# Reshaping a minibinder against the regulator YhcF

An exposed β-strand asks for two kinds of chemistry at once. Its backbone needs hydrogen-bond partners, while its nonpolar side chains need cover from water, and any cover must suit the charges nearby. This site on YhcF, a GntR-family DNA-binding transcriptional regulator from Arcanobacterium phocae, posed that problem with a strand rich in isoleucine and valine, flanked by acidic residues.

Target sequence: MESEPHIIVIDNSQNALPPYKQIRSQVASMIVAGHLSSGHVLPTIRDLARDLRLAPGTITRAYKELEAEGLVVMAGRRGTMVAETIPENIRVPDEIDQKARDIIEVAKELDFPIERLAAHLRLLARQT

Starting binder, 92 residues: EEEEEEEEEEEREEEAEEYFEAKMKEYVKKFRKVDDKDEAFLLVSKMEEAYRKVMSLVSDKNKKRRRYFRREFRELVREAREEGGEKSLILI

Co-folded model of the target and the binder:
């Protein structure tokens, strides 16, 4: 099955985090959530650096940090791929995933914005 | 016979193209106006959801149409990246 592309957003404003941190955190989140499947091939360092107008070393740093976390494998000329096995301690538990899917379905039935649902969850978590 | 299944697949693919054009134009236009980081992430999620819906309507066997929509999606993301001010979009 072919992997489908996903979009990341890089904030280039003065107060934004360094680009390598933004790339690392967004790619890591997608892997942990299962949005990027094992074996998914990330853009080459050259292509990504060109598209974002960043130094290749910036992309290399982000990819190396993902590899150190066990989320990707850097295979030289074969590219960088999502690891076959994601560390169990950072996987989303099945029960959490199932209940999240249920809540999202309710939100869609009620035409309640998913973005507001996420904000509400953070609010509730802070209150407990 | 499989001819009826092929007609239904072609109708889904026509629906996919119409949906893609309508939703992607809407989202790119909205992205040009967004300057808040959180709103940008939300809009990107909607763009991805729309793309995945389009691809779900296209048969896995129709590699030409799937490649077409993938290419169009990449081009729209590139176009939005070039028009975005302090925000850059990139496909992973």
């Amino acid at each position: 099955m072919e992997s489908e592309p996903h979009i990341i957003v890089i904030d280039n404003s003065q107060n934004a985090l360094p680009p390598y941190k933004q790339i690392r955190s967004q790619v890591a989140s997608m892997i942990v959530a299962g949005h990027l499947s094992s074996g998914h091939v990330l853009p080459t360092i050259r292509d990504l650096a060109r598209d974002l107008r960043l130094a290749p070393g910036t992309i290399t740093r982000a990819y190396k940090e993902l590899e150190a976390e066990g989320l990707v494998v850097m295979a030289g000329r074969r590219g960088t791929m999502v690891a076959e096995t994601i560390p169990e301690n950072i996987r989303v538990p099945d029960e959490i995933d199932q209940k999240a899917r249920d809540i999202i379905e309710v939100a869609k039935e009620l035409d309640f914005p998913i973005e507001r649902l996420a904000a509400h969850l953070r609010l509730l978590a802070r209150q407990t | 016979e499989e001819e009826e299944e092929e007609e239904e697949e072609e109708e889904r693919e026509e629906e996919a193209e119409e949906y893609f054009e309508a939703k992607m134009k809407e989202y790119v236009k909205k992205f040009r106006k967004v300057d808040d980081k959180d709103e940008a992430f939300l809009l990107v999620s909607k763009m991805e959801e729309a793309y995945r819906k389009v691809m779900s309507l296209v048969s896995d066997k129709n590699k030409k149409r799937r490649r077409y929509f993938r290419r169009e999606f990449r081009e729209l993301v590139r176009e939005a990246r070039e028009e975005g001010g302090e925000k850059s979009l990139i496909l992973i």

All structures and outcomes here came from computer predictions, not from laboratory measurements.

In the starting model, the binder's C-terminal strand paired with the target's strand, with binder Ser88, Ile90 and Ile92 hydrogen-bonding to the backbone of target Ile10, Ile8 and His6. The binder's second and third helices covered target Pro5, Ile7 and Val9. A script chose the replacements, and each variant was built on and compared with the working design, the best one so far.

## L42I

Binder Leu42, in the second helix, rested against the target's Glu115. When L42I was put into the binder, predicted affinity held, and the working design stayed unchanged. Isoleucine made no lasting target contact, while binder Asp38 picked up Glu115. The original contact, far from the paired strands, probably contributed little.

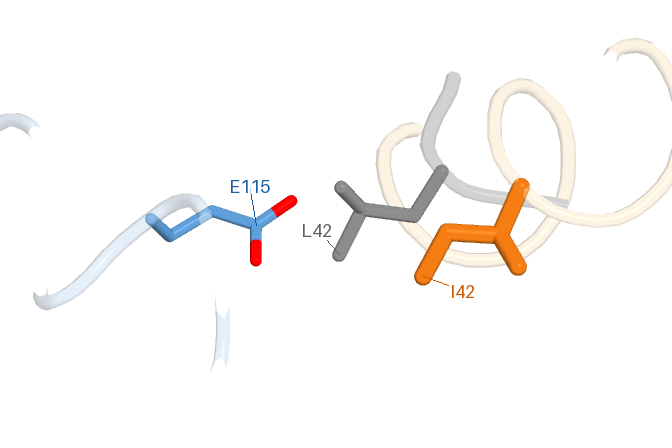
L42I beside target Glu115, with the old side chain in gray, the new one in orange and target residues in blue. In every panel, a dashed line is a polar contact in that particular model; some don't hold up in repeat predictions, and the text doesn't count them.

## R70N and I90R

Binder Arg70, in the third helix, formed salt bridges with target Glu2 and Glu4, while the strand's Ile90 lay against target Ile8, Leu48, Asp51 and Leu52. R70N with I90R appeared severely detrimental to predicted binding and was dropped. The model could not place the binder reliably. Losing salt bridges and pushing a charge into a largely nonpolar patch were both plausible causes.

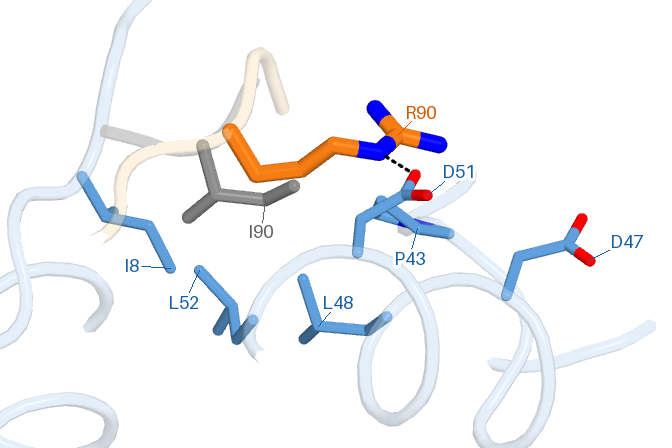
I90R with target Ile8, Pro43, Asp47, Leu48, Asp51 and Leu52.

## F73S

Binder Phe73 reached from the third helix to cover target Pro5 and Ile7. Applied to this binder, F73S was predicted to be highly detrimental to binding and was discarded. No dependable bound arrangement emerged. A small, polar serine presumably could not replace the broad nonpolar surface of the ring.

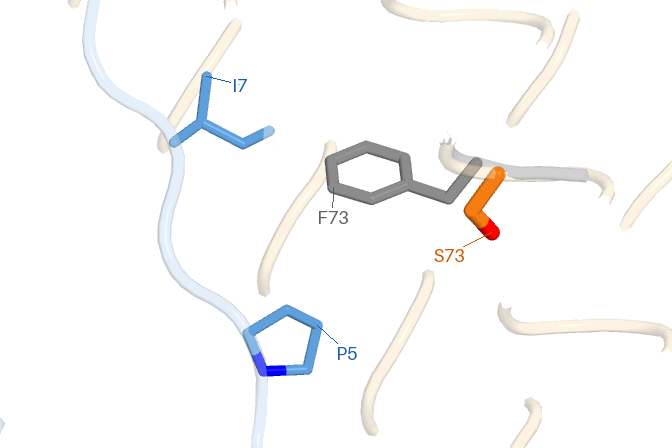
F73S with target Pro5 and Ile7.

## V44A

Binder Val44, in the second helix, touched target Ile7 and Val9. With V44A, predicted affinity rose, and this variant became the working design. Alanine kept only the Ile7 contact, and binder Lys87 also left target Val9. The contacts did not explain the gain, although alanine favors helices more than β-branched valine does and may have eased crowding.

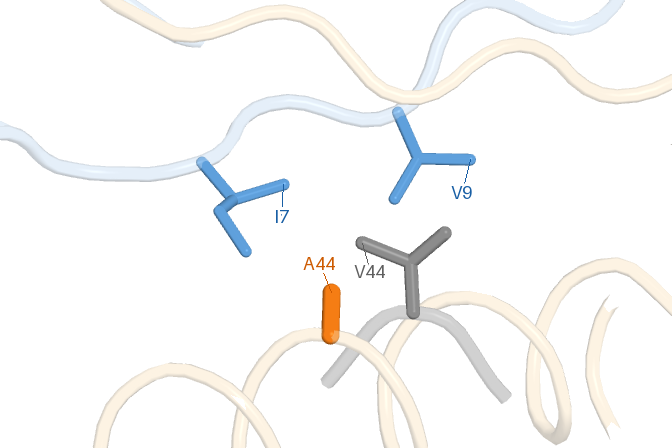
V44A with target Ile7 and Val9.

## K53R, M55R and K87F

In the binder's second helix, Lys53 had no regular target contact and Met55 grazed target Glu4; the strand's Lys87 formed a salt bridge with target Asp11. Together, K53R, M55R and K87F appeared beneficial to predicted binding, and all were carried forward.

Arg53 remained out of contact, Arg55 formed a salt bridge with target Glu4, and Phe87 lay across target Val9 and Asp11. Either the new charge pair or the added nonpolar cover could have helped, but this variant could not separate them.

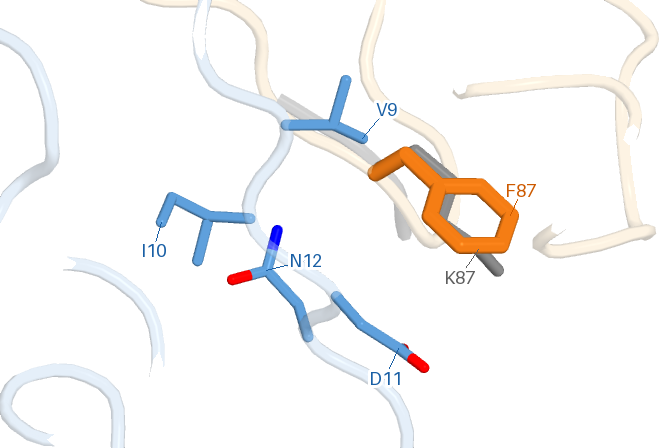
K87F with target Val9, Ile10, Asp11 and Asn12.

## D38K and R52T

In the binder's second helix, Asp38 had no persistent target contact and Arg52 only brushed target Glu4 and His6. D38K with R52T was predicted to be neutral for binding and was not adopted. Neither new residue engaged the target, and binder Arg81 lost its hydrogen bond to the backbone of target Asp51. Both replaced positions seemed peripheral.

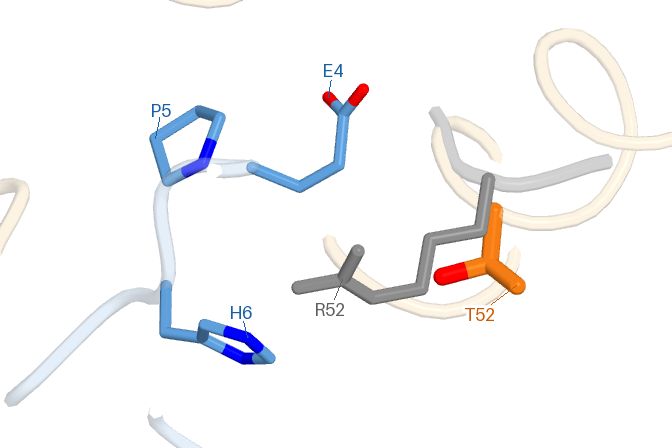
R52T with target Glu4, Pro5 and His6.

## F87L

Binder Phe87 covered target Val9 and Asp11. When F87L was introduced, predicted affinity held, so the working design kept phenylalanine. Leucine touched only Asp11, but binder Ala40 met Val9 and binder Lys37 met Asp11. Neighbors apparently compensated for the smaller side chain, making an aromatic ring optional here.

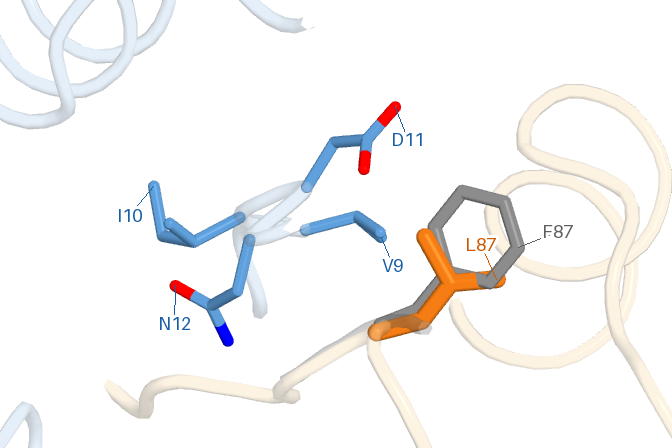
F87L with target Val9, Ile10, Asp11 and Asn12.

## D38S, E86K and F87L

Binder Asp38 lacked a steady partner, the loop residue Glu86 bonded backbone to backbone with target Asn12, and Phe87 lay on target Val9 and Asp11. D38S, E86K and F87L appeared inconsequential for predicted binding and were left behind.

Ser38 made no contact, and binder Ala40 again covered Val9 as Leu87 left it. Lys86 kept the backbone pairing and touched target Ser13. A bond made through the main chain can survive a charge reversal, which probably explained the tolerance.

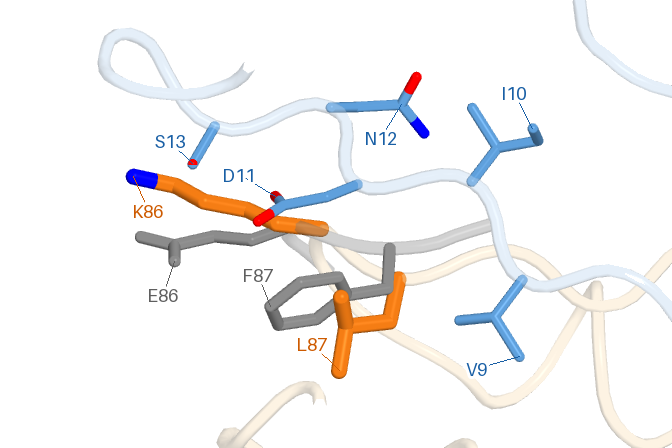
E86K and F87L with target Val9, Ile10, Asp11, Asn12 and Ser13.

## L42H and F87E

Binder Leu42 no longer touched the target consistently, whereas Phe87 contacted target Val9 and Asp11. Applied to this binder, L42H with F87E was predicted to be detrimental to binding and was rejected. His42 stayed out of contact. Glu87 still reached Val9 but put its negative charge near Asp11. Repulsion was the likelier cause, though neither replacement was tested alone.

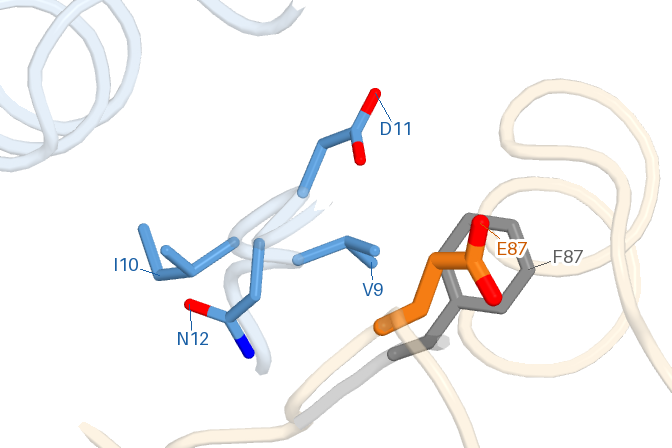
F87E with target Val9, Ile10, Asp11 and Asn12.

## F73A and R81G

Binder Phe73 covered target Pro5 and Ile7, while the loop residue Arg81 held target Asp51 through a salt bridge and a hydrogen bond to its backbone. With F73A and R81G, predicted affinity fell, and the working design stood.

Both positions lost their contacts, although binder Arg74 and Arg78 took over at Asp51. The missing ring was a reasonable suspect given F73S, but glycine could also have loosened the loop.

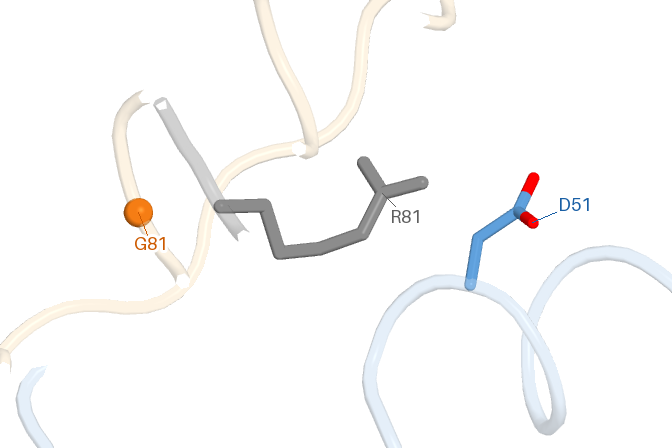
R81G with target Asp51.

## E48Q and I90T

Binder Glu48, in the second helix, touched target His6 and Ile7 and hydrogen-bonded to the Ile7 backbone. Binder Ile90 contacted target Ile8, Leu48, Asp51 and Leu52. E48Q with I90T appeared beneficial to predicted binding, and the pair entered the working design.

Gln48 bonded to the backbone of both target Pro5 and Ile7, since an amide can donate hydrogen bonds as well as accept them. Thr90 kept the strand pairing, gave up Leu48 and hydrogen-bonded to Asp51. Threonine retains isoleucine's strand-friendly branching while adding a hydroxyl, so either replacement might have supplied the gain.

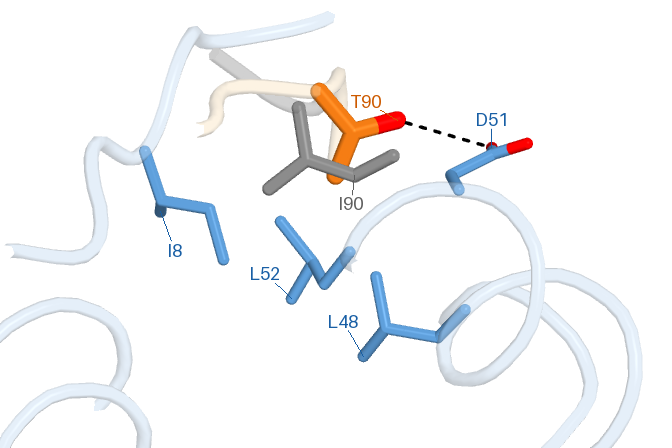
I90T with target Ile8, Leu48, Asp51 and Leu52.

## K37F and N62S

Binder Lys37, in the second helix, skimmed target Asp11, and the loop residue Asn62 had no regular contact. K37F with N62S was predicted to be neutral for binding and was not kept. Ser62 stayed clear of the target. Phe37 settled on target Val9 and Asp11, but binder Phe41 left Val9 and Thr90 left target Ile8, suggesting that packing had merely been redistributed.

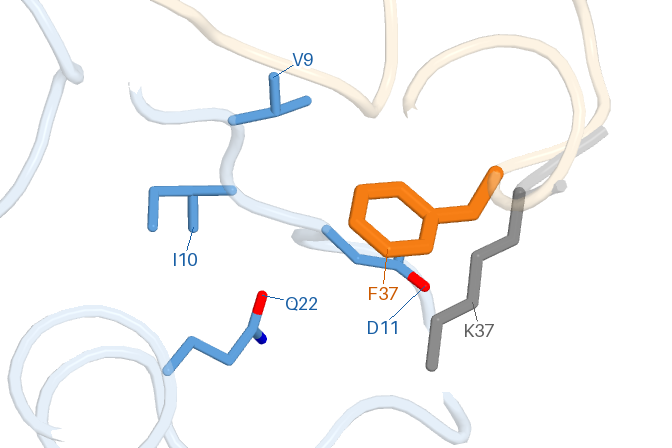
K37F with target Val9, Ile10, Asp11 and Gln22.

## R81N

Binder Arg81 lay against target Asp51 and formed a salt bridge with it. When R81N went into the binder, predicted affinity held, and arginine was retained. Asn81 hydrogen-bonded to the Asp51 backbone and to target Arg53. Neutral polar contacts could apparently stand in for the charge pair.

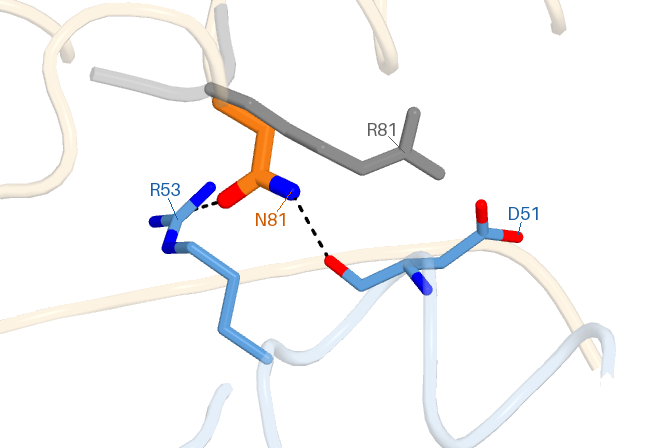
R81N with target Asp51 and Arg53.

## R81L and S88F

Binder Arg81 paired with target Asp51, while Ser88 joined the backbone of target Ile10 and hydrogen-bonded to target Asn12. R81L with S88F appeared detrimental to predicted binding and was set aside.

Leu81 scarcely reached Asp51. Phe88 kept the strand pairing and leaned on target Leu52 and Arg53, but lost the Asn12 bond. Neither side chain could hydrogen-bond, which probably suited this polar edge poorly, though their separate effects were unknown.

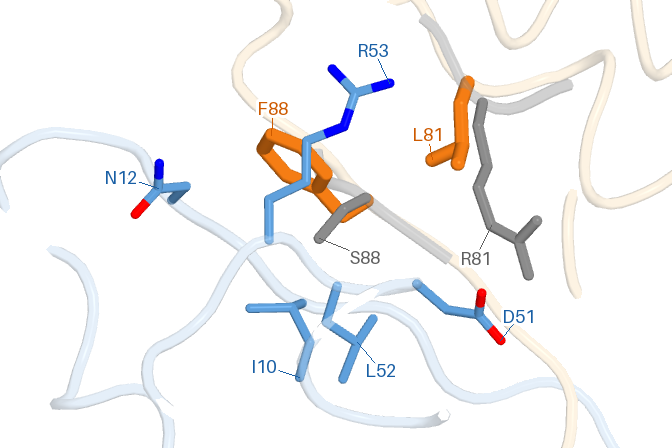
S88F and R81L with target Ile10, Asn12, Asp51, Leu52 and Arg53.

## F73K

Binder Phe73 still rested on target Pro5 and Ile7. Applied to this binder, F73K was predicted to be strongly detrimental to binding and was discarded. Lysine touched Ile7 and hydrogen-bonded to the Pro5 backbone. Around it, binder Met47 left Ile7, while Gln48 and Tyr51 lost their hold on Pro5. The ring seemed to support a cluster of contacts that a flexible, charged chain could not maintain.

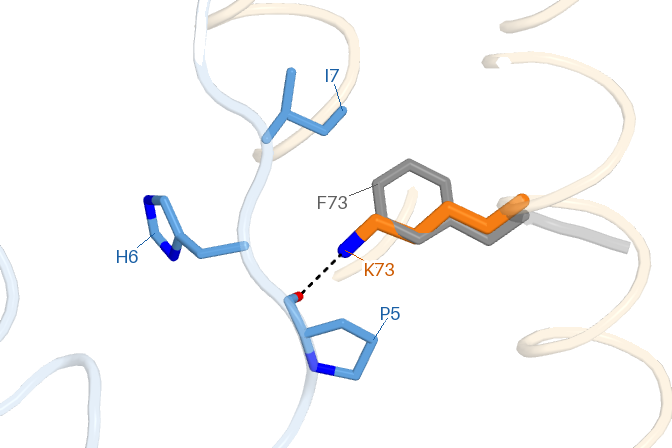
F73K with target Pro5, His6 and Ile7.

## K37F, K61V and S88N

Binder Lys37 grazed target Asp11, the loop residue Lys61 had no steady partner, and Ser88 bonded to target Ile10 and Asn12. With K37F, K61V and S88N, predicted affinity held, leaving the working design unchanged.

Phe37 again took over Val9 from binder Phe41, and Val61 made no contact. Asn88 kept the strand pairing and exchanged the Asn12 bond for one to the backbone of target Leu52. Position 88 thus seemed to accept another small polar residue.

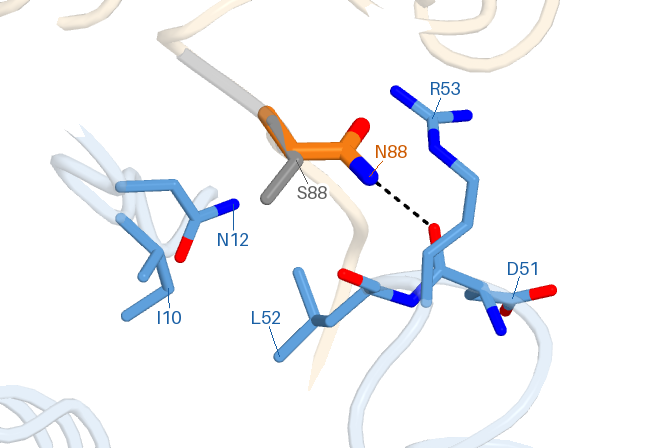
S88N with target Ile10, Asn12, Asp51, Leu52 and Arg53.

## E83Y and T90R

The binder's loop residue Glu83 brushed target Arg53, while Thr90 touched target Ile8 and Leu52 and hydrogen-bonded to Asp51. E83Y with T90R appeared detrimental to predicted binding and was not carried forward.

Tyr83 made no lasting contact. Arg90 formed a salt bridge with Asp51 and extended to target Pro43 and Leu48, but left Ile8. Its bulk and charge may have fitted this patch poorly, although neither variant containing Arg90 isolated it.

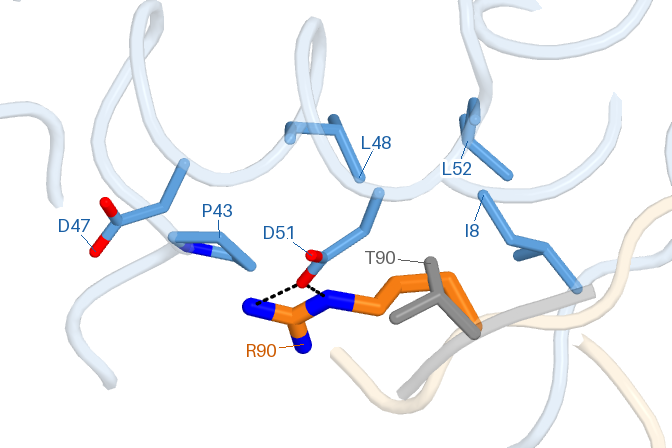
T90R with target Ile8, Pro43, Asp47, Leu48, Asp51 and Leu52.

## K37G, F73W and I92L

Binder Lys37 lightly touched target Asp11, Phe73 covered target Pro5 and Ile7, and the terminal Ile92 nestled among target Ile8, Val27, Leu36, Pro43 and Leu48. K37G, F73W and I92L together were predicted to be detrimental to binding and were rejected.

Gly37 remained marginal, and Leu92 exchanged target Val27 for Met30. Trp73 kept Ile7, but both it and binder Tyr51 lost Pro5. The larger ring may have disturbed that cluster, though a helix weakened by glycine or an altered pocket fit could also have contributed.

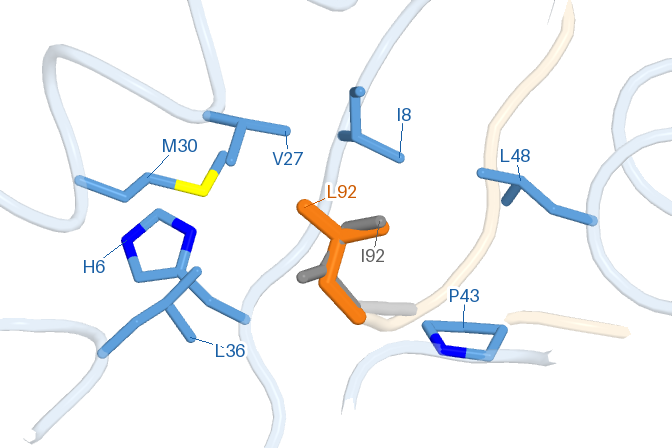
I92L with target His6, Ile8, Val27, Met30, Leu36, Pro43 and Leu48.

## K37R

Binder Lys37 made only a glancing contact with target Asp11. When K37R was put into the binder, predicted affinity held, and lysine stayed. Arginine formed a salt bridge with Asp11, while binder Thr90 lost its packing against target Asp51. A charge pair at the rim competes with water and may have added little.

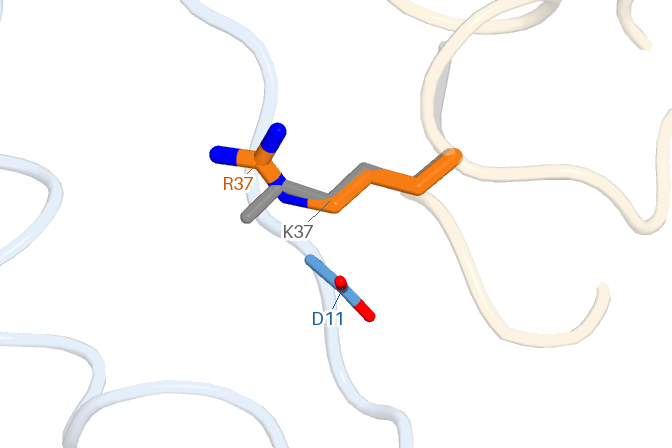
K37R with target Asp11.

## The resulting design

The best design overall carried V44A, E48Q, K53R, M55R, K87F and I90T. Its predicted binding was far better than that of the starting binder, and its interface was modelled with confidence.

Final sequence: EEEEEEEEEEEREEEAEEYFEAKMKEYVKKFRKVDDKDEAFLLASKMQEAYRRVRSLVSDKNKKRRRYFRREFRELVREAREEGGEFSLTLI

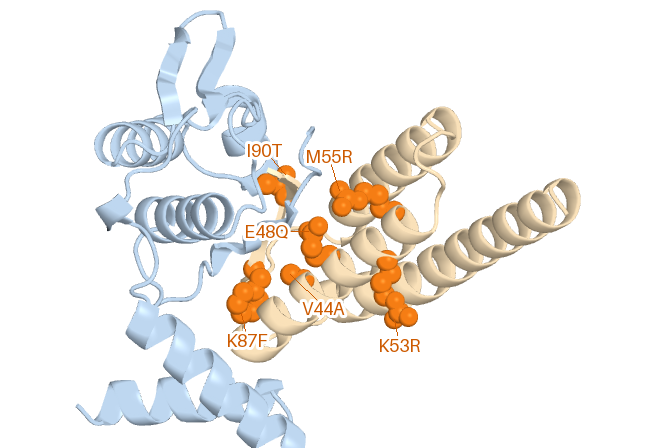
The final complex, with the target in pale blue, the binder in pale orange and side chains that differ from the start as orange spheres.

## What this target wants from a binder

The predictions favored a binder strand paired along target His6, Ile8 and Ile10, with nonpolar cover on either side. Binder Leu89, Leu91, Met47 and Val77 covered target Ile7, and Ile92 filled the pocket beside target Val27 and Leu36, though none was varied alone. Phe73 had the strongest support, since every variant replacing it lost predicted affinity. Small alanine was favored over valine at binder position 44, and phenylalanine or leucine suited position 87.

Around that core, the predictions favored matched polar groups on the binder: arginines at 55, 66 and 70 facing target Glu4, Gln48 facing the target backbone, and Thr90 facing target Asp51, although Arg55, Gln48 and Thr90 each arrived with other replacements. Arginine or asparagine served at position 81, and serine or asparagine at 88.

The predictions argued most clearly against polar or charged residues at binder position 73. More tentatively, they disfavored an acid at 87, arginine at 90, and nonpolar side chains at 81 and 88 together. Extra contacts at the rim, as at position 37, brought no predicted gain.